Interviewer: A tyrosine sits in a helix near the start of our target, offering a broad ring to pack against and a hydroxyl for hydrogen bonds. The protein is listed as DNA polymerase V from Enterobacterales, though this may be just one domain.

The target sequence is MPRDYEIKGAFLQAISRDGRGRQVVTTGTFQRNLEAVNHIWTLQQCNQWIRREQNMFRELVTDGGENRTYALMNMGYVR

Our 90-residue minibinder starts as SASPAELRRRARALLARARRMRRAGASGREVRRTVRRGFSRSDRRALLRALAREPGDEEIDKFVIFLAMYADSPNVSDEEFLRMFAQFLQ

How should we read the results?

Designer: Every structure and outcome here is computed, and none is measured. Each round makes substitutions in the parent, the best binder so far, and is compared with it.

Interviewer: Round one is Asp57→Lys, in the binder's fourth helix. What does the aspartate touch?

Designer: The starting design has no reliable placement on the target, so its contacts are unknown. Reversing this charge leaves the modelled interaction about the same, and the parent stays.

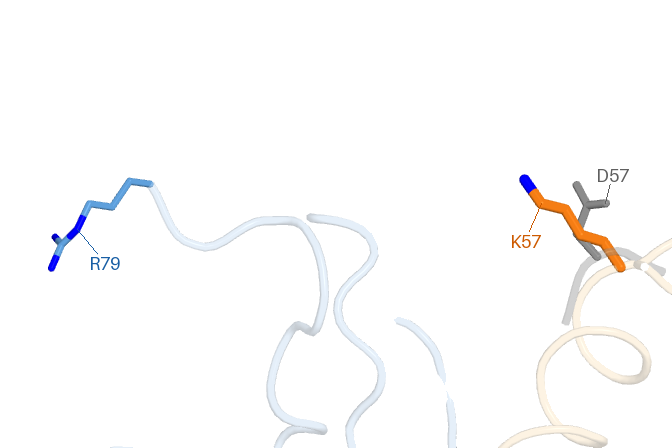
Asp57→Lys near target Arg79, with the old side chain in gray, the new one in orange and target residues in blue. The close-ups each come from a single predicted structure, whose polar contacts are dashed; the text goes by what most predictions agree on, which may be fewer bonds.

Interviewer: What about Asp57→Ile + Ile65→Met, both in that helix?

Designer: The pair is a predicted loss. It removes a charge and makes a branched side chain flexible, but with neither design confidently placed, the cause is unclear.

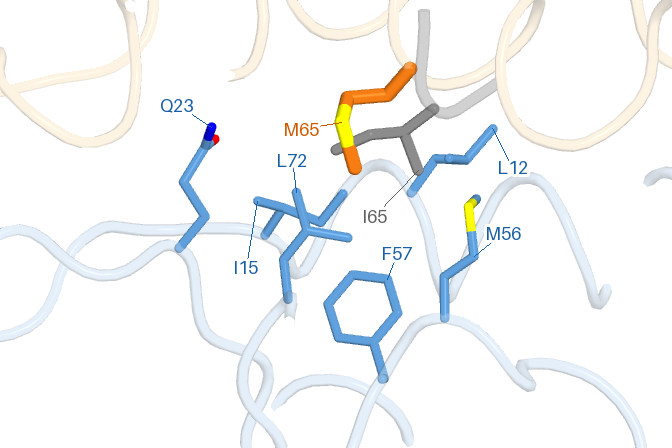
Ile65→Met among target Leu12, Ile15, Met56 and Leu72.

Interviewer: Further along, Met69→Glu turns a hydrophobic side chain into an acid.

Designer: The modelled interaction gets weaker. Burying a charge can be costly, though the pose is too uncertain to say that happens here.

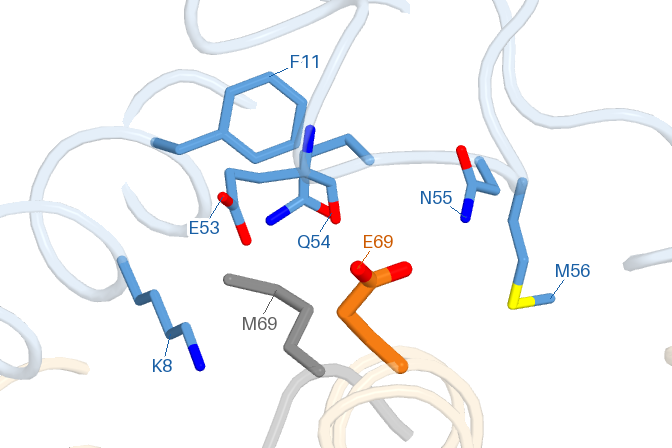
Met69→Glu with target Lys8, Phe11 and Gln54.

Interviewer: And Arg36→Lys + Arg41→Pro, in the second and third helices?

Designer: That is a poorer predicted binder, still without a settled pose. Proline can disrupt a helix, but the two effects cannot be separated.

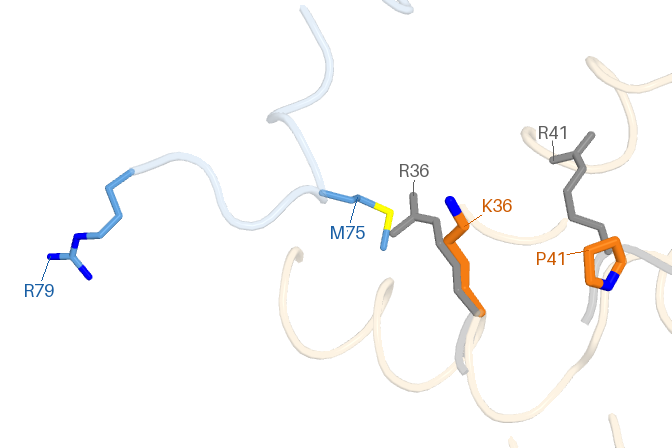
Arg36→Lys + Arg41→Pro, with target Met75 and Arg79.

Interviewer: Glu58→Ala + Phe85→Tyr trims an acid from the fourth helix and adds a hydroxyl in the fifth.

Designer: Together they bring a predicted loss, with no dependable contacts to explain it.

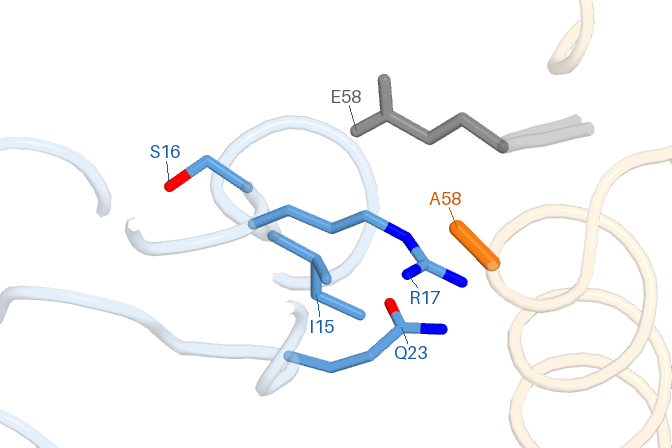
Glu58→Ala near target Ile15, Arg17 and Gln23.

Interviewer: How does Ala68→Glu fare, in the fourth helix?

Designer: With a larger, charged side chain there, the modelled interaction weakens. The placement remains uncertain, so the starting design is still the parent.

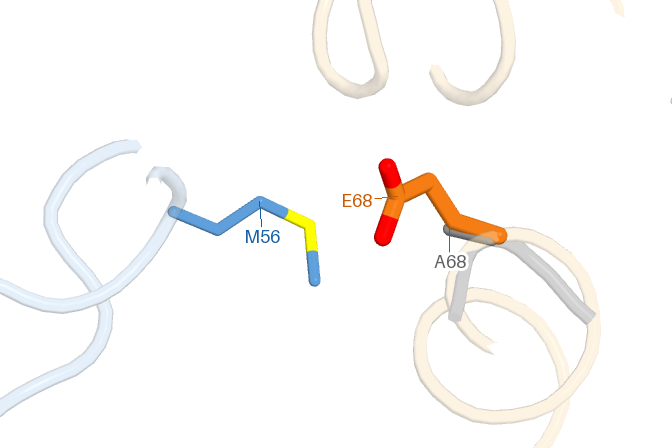
Ala68→Glu beside target Met56.

Interviewer: Take the neighbouring positions, Met69→Lys + Tyr70→Ser.

Designer: The result is a poorer predicted binder with no trustworthy pose. Both designs with a charge at binder position 69 have fallen back, although here the serine could also matter.

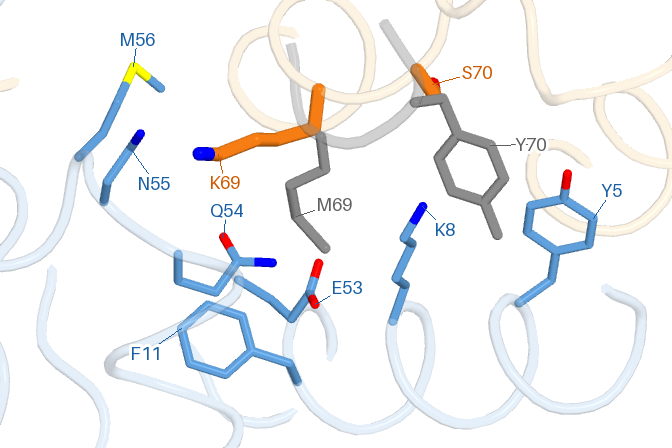
Met69→Lys + Tyr70→Ser with target Tyr5, Lys8, Phe11 and Gln54.

Interviewer: Round eight is Arg29→Glu + Tyr70→Ser, in the second and fourth helices.

Designer: Neither old residue has known contacts. This is a large predicted gain, and it becomes the parent. A confident pose emerges, with binder Glu29 against target Asn74 and binder Ser70 against target Tyr5. The small serine may leave room for that ring, and the charge reversal may ease the approach. Neither is tested alone, and the serine also appears in the previous loss, so the credit belongs to the pair.

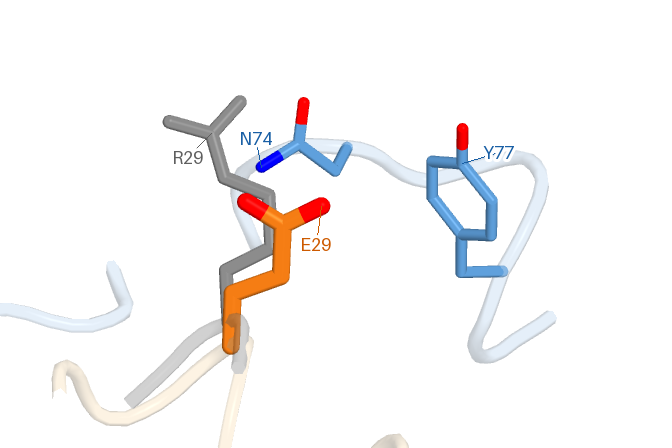
Arg29→Glu near target Asn74 and Tyr77.

Interviewer: On that parent, what do Met69→Thr + Leu89→Trp replace?

Designer: Binder Met69 lies against target Lys8, Phe11 and Gln54, and its backbone hydrogen-bonds to that lysine. Binder Leu89, in the fifth helix, makes no consistent contact. The modelled interaction gets much weaker, and the pose becomes unreliable. Threonine may be too short to fill the methionine's place and is less suited to a helix, but the bulky tryptophan could contribute.

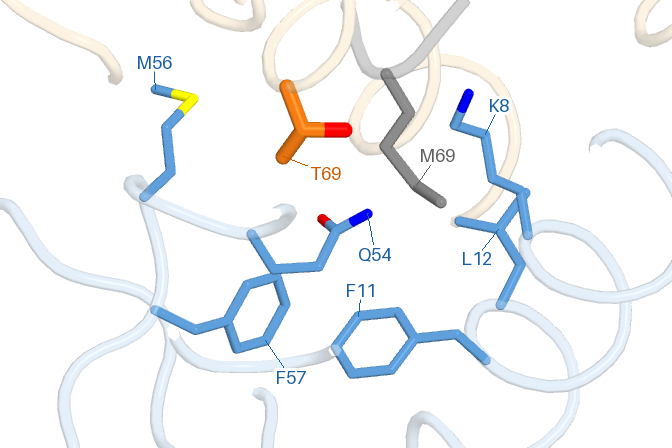
Met69→Thr among target Lys8, Phe11, Leu12 and Gln54.

Interviewer: What happens with Glu29→Lys + Phe85→His?

Designer: In the parent, Glu29 meets target Asn74 and Phe85 rests on target Leu12. Changing both gives a large predicted loss. The lysine lies against target Met73 and Met75, while the histidine only grazes the leucine. A smaller, polar ring probably covers that hydrophobic side chain poorly, and restoring a positive charge at binder position 29 may also hurt.

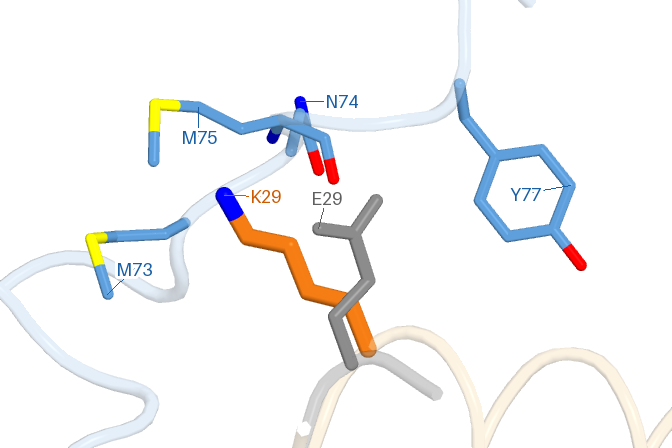
Glu29→Lys with target Met73, Asn74, Met75 and Tyr77.

Interviewer: Consider Arg32→Leu alone, in the second helix.

Designer: The arginine packs against target Met56 and Leu72 and hydrogen-bonds to the backbone of target Met73. Its replacement makes a poorer predicted binder. Leucine holds no lasting contact, and the pose shifts. Binder Leu48 and Leu51 reach target Leu72, and the backbone of binder Gly56 bonds to target Arg17. However, binder Lys62 leaves target Leu12 and binder Phe66 leaves target Tyr5. Arginine's long reach and hydrogen-bonding tip seem to keep the binder aligned.

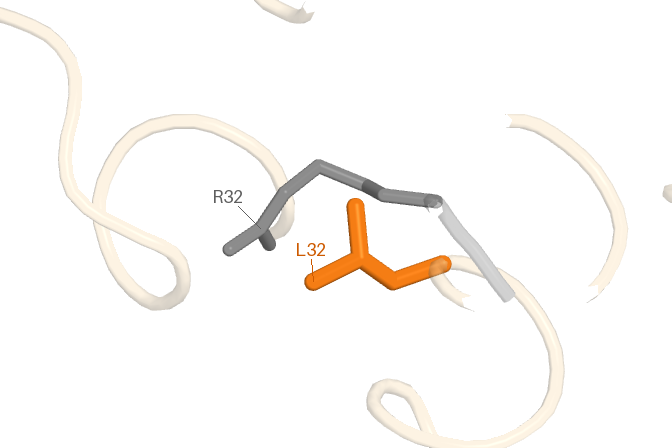
Arg32→Leu, with the old binder laid onto the new pose and no target residue close enough to draw.

Interviewer: And Asp61→Phe + Phe81→Trp, in the fourth and fifth helices?

Designer: Binder Asp61 forms a salt bridge with target Arg17, and binder Phe81 sits against target Tyr5. The predicted loss is large, leaving no credible pose. Phenylalanine cannot supply the negative charge, and tryptophan may crowd the tyrosine, so either could be responsible.

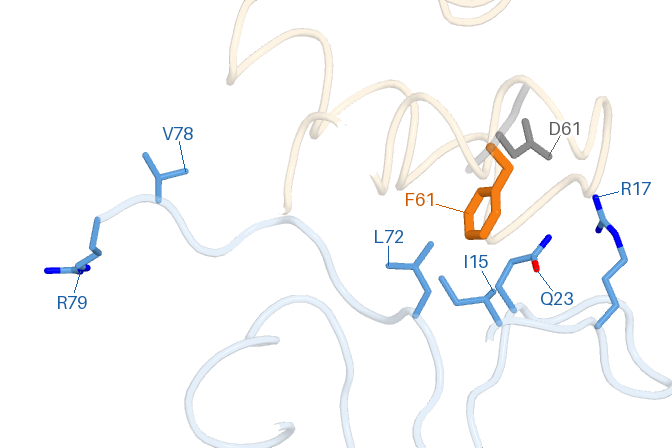
Asp61→Phe with target Ile15, Arg17, Gln23 and Leu72.

Interviewer: Arg32→Glu + Val76→Asp introduces two acids. What do they displace?

Designer: The arginine that bonds to target Met73, and a loop valine touching target Tyr5. The modelled interaction gets weaker. In a different pose, binder Glu32 finds no steady partner. Binder Asp76 makes a salt bridge with target Lys8 but also sits near the like charge of target Asp4. That repulsion and the missing arginine plausibly outweigh the new bridge.

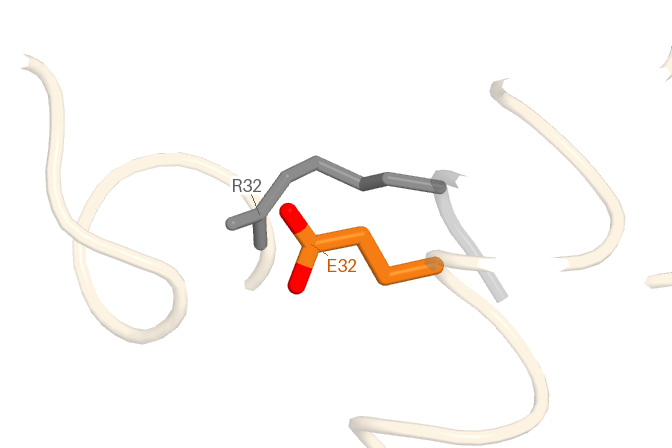
Arg32→Glu, with the old binder laid onto the new pose and no target residue within drawing range.

Interviewer: Glu58→Asp shortens an acid in the fourth helix by one carbon.

Designer: The glutamate only brushes target Ile15. With aspartate, the modelled interaction gets stronger, and this design becomes the parent. Binder Asp58 forms a salt bridge with target Arg17, joining binder Asp61. The charge is unchanged, so the shorter side chain probably just positions it better.

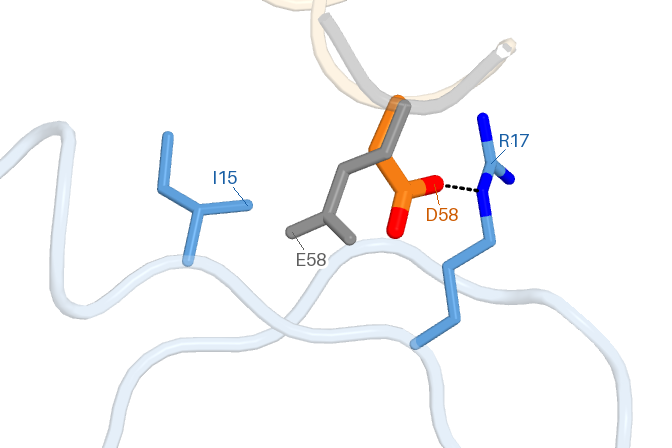
Glu58→Asp beside target Ile15 and Arg17.

Interviewer: From there, what about Arg32→Leu + Phe88→Ile?

Designer: Binder Arg32 still meets target Met56, Leu72 and Met73. Binder Phe88, in the fifth helix, covers target Met1, Gly9 and Leu12, and its backbone hydrogen-bonds to target Gln13. This is a far poorer predicted binder, with no dependable pose. Isoleucine may lack the flat surface to lie over a glycine, but the arginine's removal could be enough by itself.

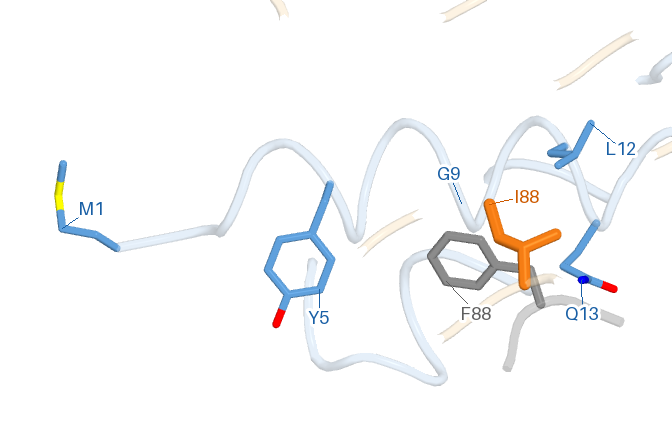
Phe88→Ile with target Met1, Tyr5, Gly9, Leu12 and Gln13.

Interviewer: How about Phe81→Leu + Phe88→Ile?

Designer: These binder rings cover target Tyr5 and the patch around target Gly9, respectively. A large predicted loss follows, and the placement becomes uncertain. Both replacements are hydrophobic, so ring size and shape seem to matter, though we cannot say which position matters more.

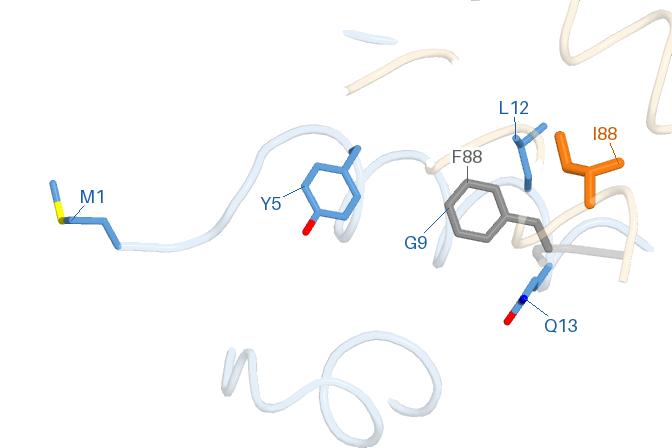
Phe88→Ile among target Met1, Tyr5, Gly9 and Leu12.

Interviewer: And Arg32→Leu by itself, on the parent carrying Asp58?

Designer: It removes the same packing and the bond to target Met73. This time the modelled interaction gets much weaker. The leucine again has no stable contact, and the binder shifts, bringing its Leu48 onto target Met56 and Leu72 and its Arg49 onto target Met75. As before, binder Lys62 and Phe66 lose target Leu12 and Tyr5, which supports the idea that Arg32 holds the wider interface in place.

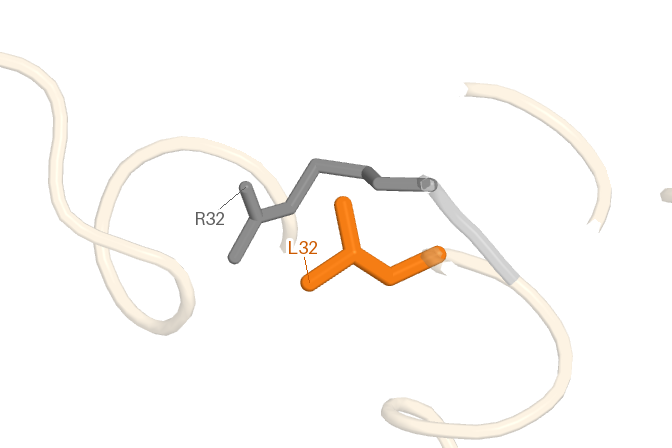
Arg32→Leu, with the old binder overlaid on the new pose and no target residue near enough to show.

Interviewer: Which design comes out best overall?

Designer: The one carrying Arg29→Glu + Glu58→Asp + Tyr70→Ser. It is a far better predicted binder than the start and has a confident interface, where binder Glu29 now rests against target Met73.

Its sequence is SASPAELRRRARALLARARRMRRAGASGEEVRRTVRRGFSRSDRRALLRALAREPGDDEIDKFVIFLAMSADSPNVSDEEFLRMFAQFLQ

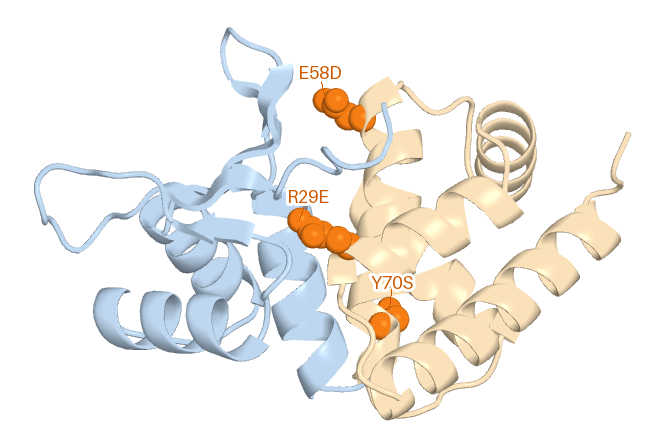
The final complex, with the target in pale blue, the binder in pale orange and the side chains that differ from the start as orange spheres.

Interviewer: So what does this target want from a binder?

Designer: The predictions favor close, mostly hydrophobic packing along the target helix bearing Tyr5 and Leu12. Binder Phe66, Phe81, Met84 and Val76 gather around the tyrosine with the small Ser70, while Ile65, Phe85 and Phe88 cover the leucine. Binder Met69 supplies a long, uncharged side chain beside target Phe11.

Polar contacts complete the fit. Binder Asp58 and Asp61 pair with target Arg17, binder Ser73 bonds to target Asp4 and Lys8, and binder Lys62 and Arg32 reach the target's backbone. Arg32 and Asp58 have the clearest support, from single substitutions, while Glu29 and Ser70 are supported only together.

The predictions disfavor losing Arg32 or placing a charge at binder positions 68 or 69, though the latter rests on uncertain poses. Paired substitutions also caution against shortening Met69, replacing the fifth helix's phenylalanines, removing Asp61 or bringing an acid close to target Asp4.